# Design review: a minibinder against a pterin pyrophosphokinase

The target is 2-amino-4-hydroxy-6-hydroxymethyldihydropteridine pyrophosphokinase from Paracoccaceae bacterium.

Target sequence: MSPKPLPKDVSCLCLIGSNQKWLGLPSKDVVIETLRRFQEKNLYVRSLSRFYKTPAFPAGSGPDFANVAIEILFKGESDSLLEIFHSIEKEMGRKREKRWGERTVDIDLISFGTMVFPDVAVQRSWVNLPLAEQMQKAPDRLIVPHPRMQDRAFVLGPLMDIAPDWCHPVTGQTVRQMFEALPEMDKATLEIL

Starting binder: MTDEEELEEVLKEMDRVIFIRLDIAEAIEGPGDIELMAEFERNFQRFKALRRRMVELKRRIAQ

The predicted pose of the binder on its target:
Amino acid sequence: MSPKPLPKDVSCLCLIGSNQKWLGLPSKDVVIETLRRFQEKNLYVRSLSRFYKTPAFPAGSGPDFANVAIEILFKGESDSLLEIFHSIEKEMGRKREKRWGERTVDIDLISFGTMVFPDVAVQRSWVNLPLAEQMQKAPDRLIVPHPRMQDRAFVLGPLMDIAPDWCHPVTGQTVRQMFEALPEMDKATLEIL
Amino acid sequence: MTDEEELEEVLKEMDRVIFIRLDIAEAIEGPGDIELMAEFERNFQRFKALRRRMVELKRRIAQ
Repeated sequence: MSPKPLPKDVSCLCLIGSNQKWLGLPSKDVVIETLRRFQEKNLYVRSLSRFYKTPAFPAGSGPDFANVAIEILFKGESDSLLEIFHSIEKEMGRKREKRWGERTVDIDLISFGTMVFPDVAVQRSWVNLPLAEQMQKAPDRLIVPHPRMQDRAFVLGPLMDIAPDWCHPVTGQTVRQMFEALPEMDKATLEIL
Repeated sequence: MTDEEELEEVLKEMDRVIFIRLDIAEAIEGPGDIELMAEFERNFQRFKALRRRMVELKRRIAQ
């Protein structure tokens, strides 16, 4: 009698960011508290980047962010993981409002294994979207890998610490290649906390 | 020690390093905390070394 195969862990890359105080805590400490909540939810953190301070986008739009990238190993489906992320954001005081929600922390799924969601054609259309349109347009559904990662120093910089060789399943570019292709001015916005 | 056994030890140490890293990060109040900042950097360099070893061990095991 053969044993039933165990579910495999899926390697997931995530970005945690905050530019808001929570219960009087600075944004760095909000990110740290969020990581403590990962432990409470039994999310296994395999890798943790340095903490980065980055300007709000566009320039002058708000306080600087504290950002960290993590790798987690997850047993389950991406929907289950996103529900856990939503639960943690709710515990950290994320509010839902019909126009704008005030958020204490953002937990972004960057990748879920080699998953491409909803499909390659849709994901590629977001990768190819001109920057001006990216600034004016947001997806109305989950897009995996993250639809803007290839253009964002605040995503790629922390990812260089933990997953420089991760390969984008649609474009074939590594984190290192995407980071090196960024304008030098964008790279210069990264400050290690 | 086999590559599999060494990989298990590397993974345990990576877990310890990440735990300590959160404690150091929480204790730092600013760039003026010179000794804590240095410890934070040493912790990160240890993490990187462990991760490099993990990647190499996984490659060897997959052969």

All structures and binding effects described here are computed, not measured.

## Round 1: Ile18Val + Phe44Met

With Ile18Val + Phe44Met, the binder's predicted affinity falls. In the binder's first helix, Ile18 lies against the target strand at Arg46, Ser47 and Leu48, which the shorter valine only grazes. In the second helix, Met44 keeps the phenylalanine's contacts with target Arg50 and Asp161 but lacks its flat ring. Either loss could matter, and the starting design remains the parent.

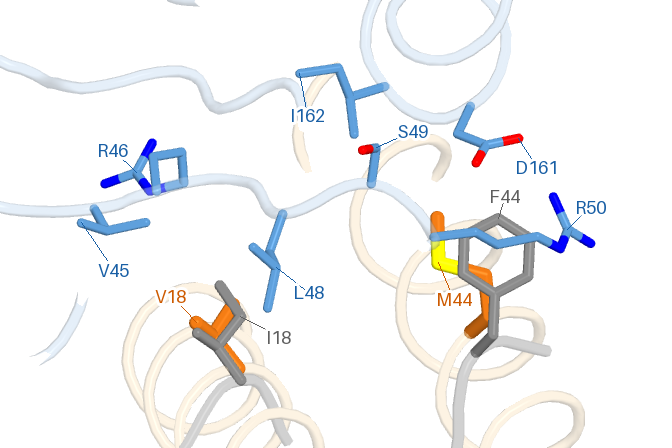
Ile18Val + Phe44Met near target Arg46, Leu48, Arg50 and Asp161, with old side chains gray, new ones orange and target residues blue. Only one of the repeated predictions is pictured each time, with dashes for its possible hydrogen bonds; the text goes by what most predictions agree on, which may be fewer bonds.

## Round 2: Arg21Trp + Ala25Glu

Following Arg21Trp + Ala25Glu, predicted binding is reduced. Trp21 adds target Ser49 to the arginine's contacts with Leu48 and Arg50. Glu25 forms a salt bridge with target Lys28 but loses the alanine's backbone hydrogen bond to it and its packing on Ile32. Binder Ile28 and Phe40 also lose contacts, so the bulky ring or the new charge may unsettle the fit. The pair is dropped.

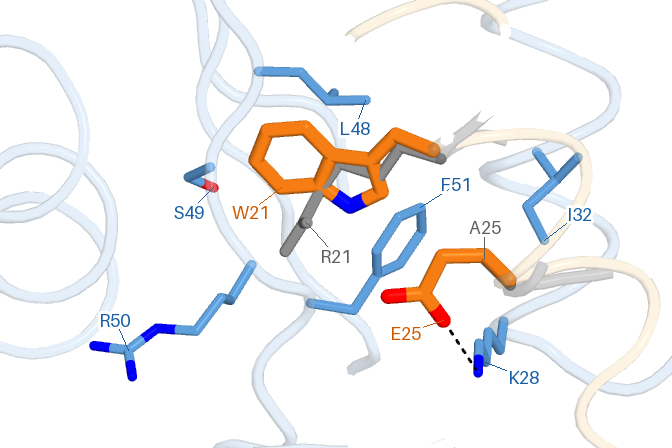
Arg21Trp + Ala25Glu near target Lys28, Ile32, Leu48, Arg50 and Phe51.

## Round 3: Leu11Ala + Phe44Val

The Leu11Ala + Phe44Val variant is predicted to bind far less strongly than the parent. In the parent, Leu11 rests on target Arg46, and Phe44 on Arg50 and Asp161. The variant cannot be placed reliably, so its contacts are unknown. Shrinking both side chains plausibly removes too much nonpolar surface, and neither mutation is kept.

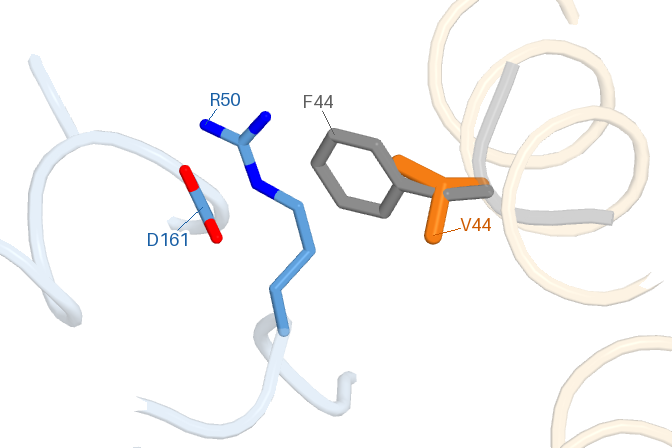
Phe44Val beside target Arg50 and Asp161.

## Round 4: Met37Arg

Met37Arg modifies the binder's second helix, and predicted affinity rises. Methionine only brushes target Leu193, and arginine just reaches Ile192 and Leu193. Elsewhere, binder Arg21 gains a hydrogen bond to the backbone of target Leu48, while Leu22 and Ala25 each lose some packing. These contacts hardly explain the gain, though arginine may suit the exposed backbone at the end of the target chain. This variant becomes the parent.

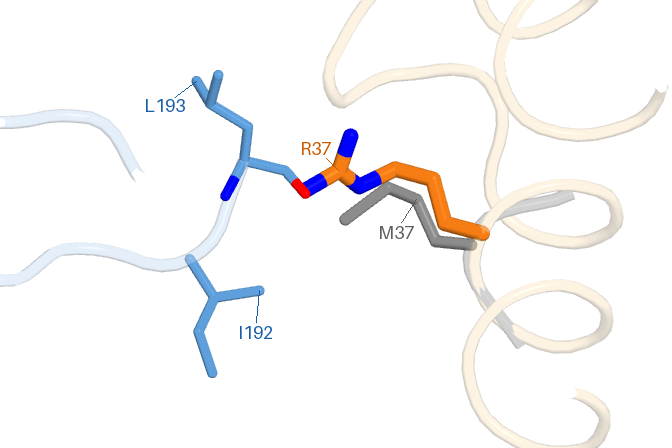
Met37Arg beside target Ile192 and Leu193.

## Round 5: Leu11Asp + Phe40Trp

Following Leu11Asp + Phe40Trp, modelled binding is sharply reduced. Asp11 replaces packing on target Arg46 with a salt bridge, and Trp40 keeps contact with target Phe51 while adding Arg50. However, binder Ile18 comes away from target Ser47 and Leu48. Either mutation may shift the helices off that strand, at a cost the new contacts do not repay. The parent stays.

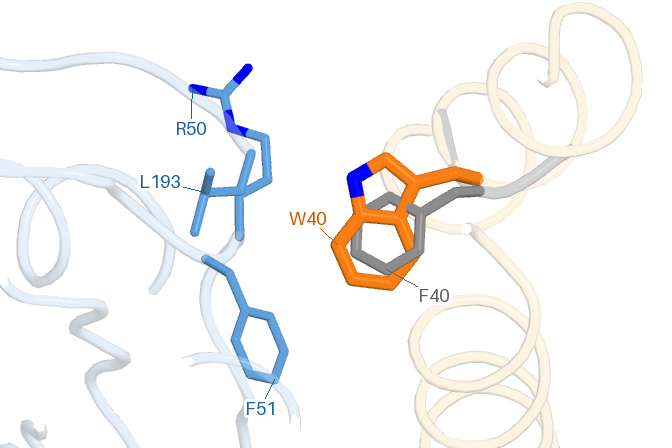
Phe40Trp near target Arg50, Phe51 and Leu193.

## Round 6: Glu26Arg + Phe47Leu

It seems from the prediction that Glu26Arg + Phe47Leu binds far more strongly than the parent. Glu26 pairs with Arg36 on the target helix, whereas Arg26 pairs with Glu33 and lies against Ile32, despite the like charge of Arg36 nearby. Leu47 only skims the target strand where phenylalanine presses on Ser47.

Binder Arg51 gains a salt bridge to target Glu71, and Met14 and Ala25 gain packing, while Asp15 leaves target Tyr44. The smaller residue at 47 may let the binder reseat, but the credit cannot be divided. Both mutations carry forward.

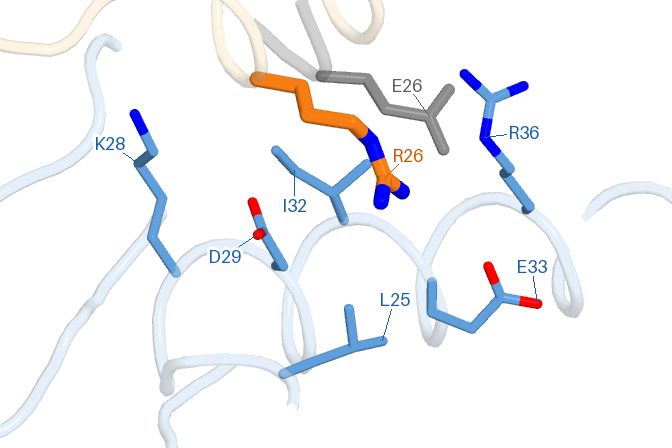
Glu26Arg near target Ile32, Glu33 and Arg36.

## Round 7: Asp15Glu + Leu22Gln

With Asp15Glu + Leu22Gln, predicted affinity falls steeply, and no dependable binding pose emerges. In the parent, Asp15 bonds with target Gln39 and Arg46, and Leu22 sits among target Ile32, Leu35, Leu48 and Phe51. A polar amide in that hydrophobic patch is the likelier problem, although the longer acid at 15 may contribute. Both are discarded.

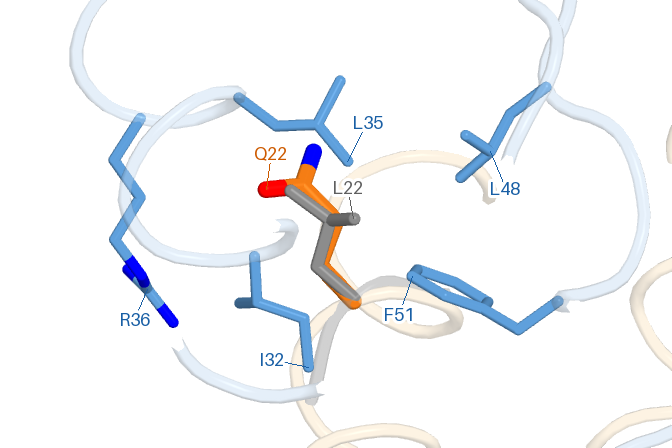
Leu22Gln among target Ile32, Leu35, Leu48 and Phe51.

## Round 8: Arg21Met + Ala25Gln

Following Arg21Met + Ala25Gln, predicted binding is enhanced. Met21 keeps the packing on target Leu48 but gives up the hydrogen bond to its backbone. Gln25 retains the alanine's contacts with target Lys28 and Phe51, adds Ile32, and hydrogen-bonds to the Leu193 backbone. Binder Glu41 also gains a salt bridge to target Arg50.

Removing a positive charge near Arg50 could help, as could filling the space at 25. The pair enters the parent together.

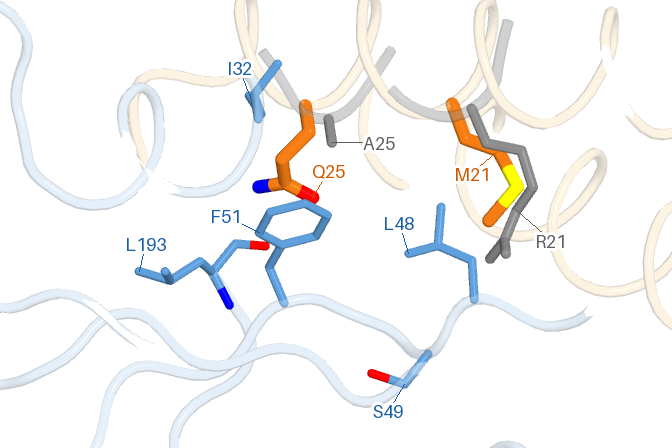
Arg21Met + Ala25Gln near target Ile32, Leu48, Phe51 and Leu193.

## Round 9: Leu11Val + Leu22Phe

The Leu11Val + Leu22Phe variant is expected to bind about as strongly as the parent. Val11 retains only a glancing contact with target Arg46. Phe22 stays on target Ile32 and Leu35, trading Phe51 for Arg36 and Leu48. Both positions remain hydrophobic, which may be why the pair is tolerated. The parent is unchanged.

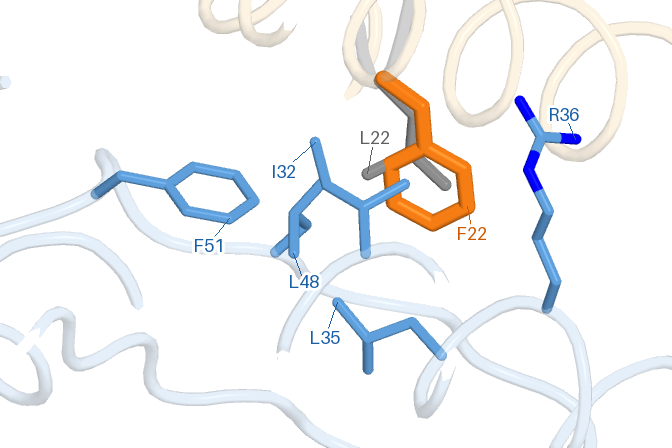
Leu22Phe among target Ile32, Leu35, Arg36, Leu48 and Phe51.

## Round 10: Ile18Val

When Ile18Val is made alone, predicted affinity holds steady. Both side chains touch target Val45, so the extra carbon appears dispensable here. This points toward Phe44Met as the cost in round 1, but only tentatively, since Ile18 has different contacts in that earlier parent. Isoleucine stays.

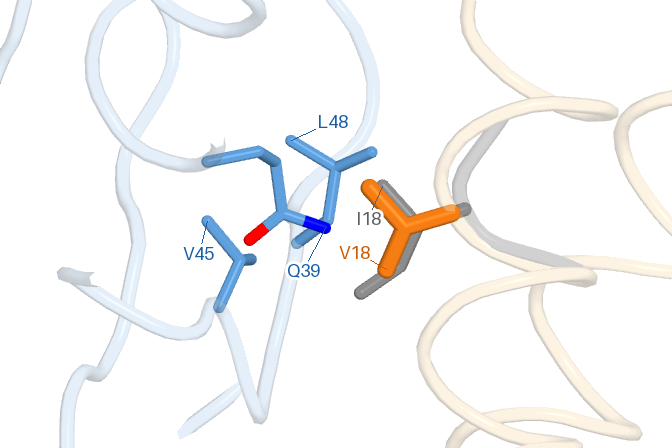
Ile18Val near target Gln39, Val45 and Leu48.

## Round 11: Lys48Leu

Following Lys48Leu, modelled binding is essentially unaltered. Either side chain on the binder's second helix makes only marginal contact with target Asp161. The lysine forms no salt bridge there, so its charge probably contributes little. The mutation is not adopted.

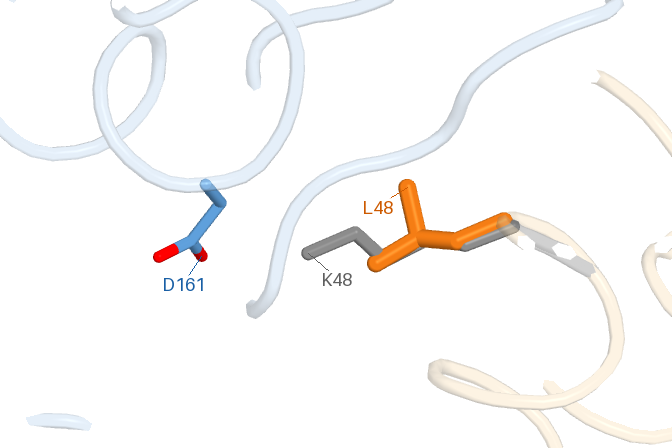
Lys48Leu beside target Asp161.

## Round 12: Arg26Ser

It seems that the Arg26Ser variant matches the parent in predicted affinity. Serine keeps the backbone hydrogen bond to target Lys28 but loses the Glu33 salt bridge and Ile32 packing, and binder Phe19 and Leu22 shed some contact. It also removes the like charge beside target Arg36, which may compensate.

The gain in round 6 may therefore owe more to Phe47Leu, or to removing glutamate, than to the arginine itself. Arg26 is retained.

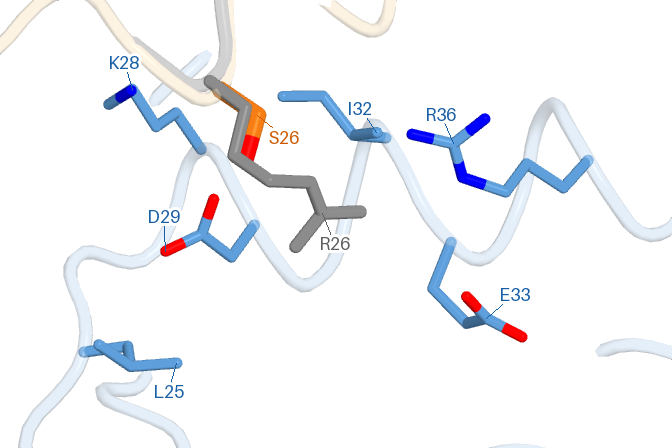
Arg26Ser near target Lys28, Ile32, Glu33 and Arg36.

## Round 13: Gln25Met + Ile28Gln

With Gln25Met + Ile28Gln, predicted affinity stays level. Met25 remains against target Ile32 and Phe51 and replaces the hydrogen bond to Leu193 with packing, while binder Arg37 also loses its bond to Leu193. In the binder's loop, Gln28 keeps the isoleucine's backbone hydrogen bond to target Lys28. Position 25 appears to accept either long, uncharged side chain, and 28 seems to work through its backbone. The parent stands.

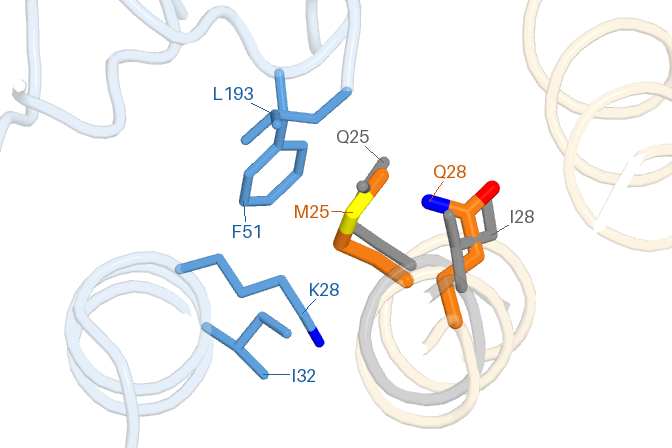
Gln25Met + Ile28Gln near target Lys28, Ile32, Phe51 and Leu193.

## Round 14: Phe40Ile + Met54Leu

Following Phe40Ile + Met54Leu, predicted binding is weakened. Phe40 rests on target Arg50 and Phe51, whereas isoleucine holds no lasting contact. Leu54 keeps the methionine's contact with target Arg46 but no longer reaches Leu73. Both replacements have less reach, and either gap could account for the decline. Neither is kept.

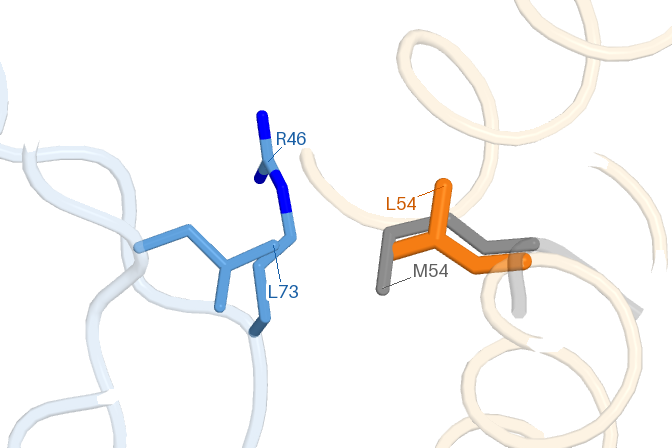
Met54Leu near target Arg46 and Leu73.

## Round 15: Leu22Trp + Arg51Tyr

The Leu22Trp + Arg51Tyr variant is computed to bind far less strongly than the parent. Trp22 keeps target Ile32 and Leu35 but trades Phe51 for Arg36, which loses its contacts with binder Phe19 and Asp23. Tyr51 lies on target Arg46 and Ser47 and offers Glu71 a hydrogen bond in place of the salt bridge. Crowding at 22, lost charge at 51, or both may be responsible. The pair is dropped.

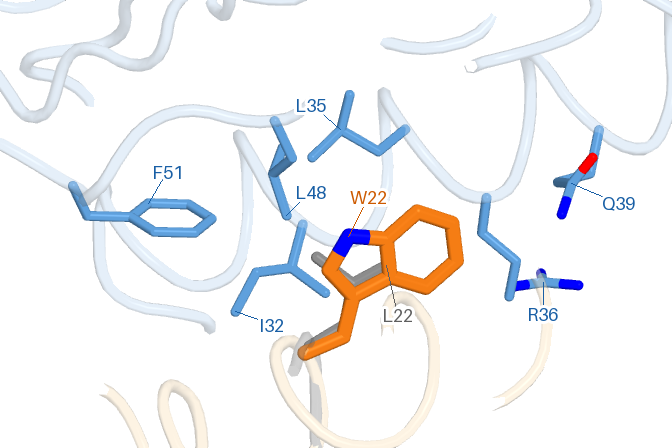
Leu22Trp near target Ile32, Leu35, Arg36 and Phe51.

## Round 16: Arg51Met

With Arg51Met alone, predicted affinity drops sharply, and the binder has no reliable placement. Methionine is long and flexible like arginine but cannot form the salt bridge to target Glu71. That charge pair is probably an anchor, and its loss could also explain round 15. Arg51 stays.

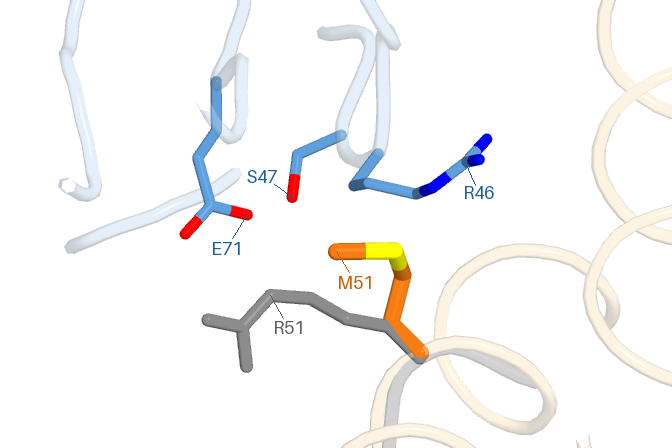
Arg51Met laid onto the parent's pose, near target Arg46, Ser47 and Glu71.

## The resulting design

The best design is the parent from round 8, carrying Arg21Met + Ala25Gln + Glu26Arg + Met37Arg + Phe47Leu. It is predicted to bind far more strongly than the starting design, with a confidently modelled interface.

Final binder: MTDEEELEEVLKEMDRVIFIMLDIQRAIEGPGDIELRAEFERNFQRLKALRRRMVELKRRIAQ

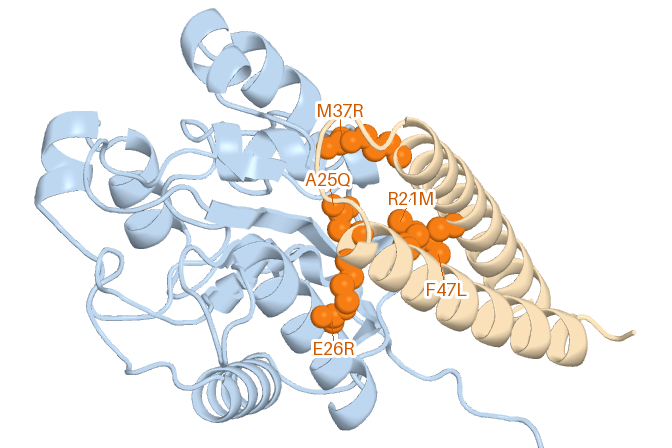
The whole final complex, with the target pale blue, the binder pale orange and side chains that differ from the start as orange spheres.

## What this target wants from a binder

The predictions favor a hydrophobic center with well-placed charges around it. The clearest single-residue evidence supports binder Arg51 facing target Glu71, followed by Arg37, which in the final model bonds to the backbone of target Ile192 and Leu193. Binder Asp15, Asp23 and Glu41 pair with target Arg46, Arg36 and Arg50, respectively, though none is tested alone.

Paired mutations suggest keeping leucine or phenylalanine at binder position 22, against target Ile32 and Leu35, and phenylalanine at 40 and 44, around target Arg50. They also favor methionine at 21 and 54, leucine at 47, glutamine or methionine at 25, and leucine or valine at 11. Binder positions 18, 26, 28 and 48 tolerate the substitutions made in later parents, with 26 and 28 holding target Lys28 through their backbones.

Above all, the predictions argue against removing the positive charge at binder position 51. Less certainly, they disfavor a polar residue at 22, acids at 11 or 25, smaller side chains at 40 or 44, and tryptophan at 21, 22 or 40.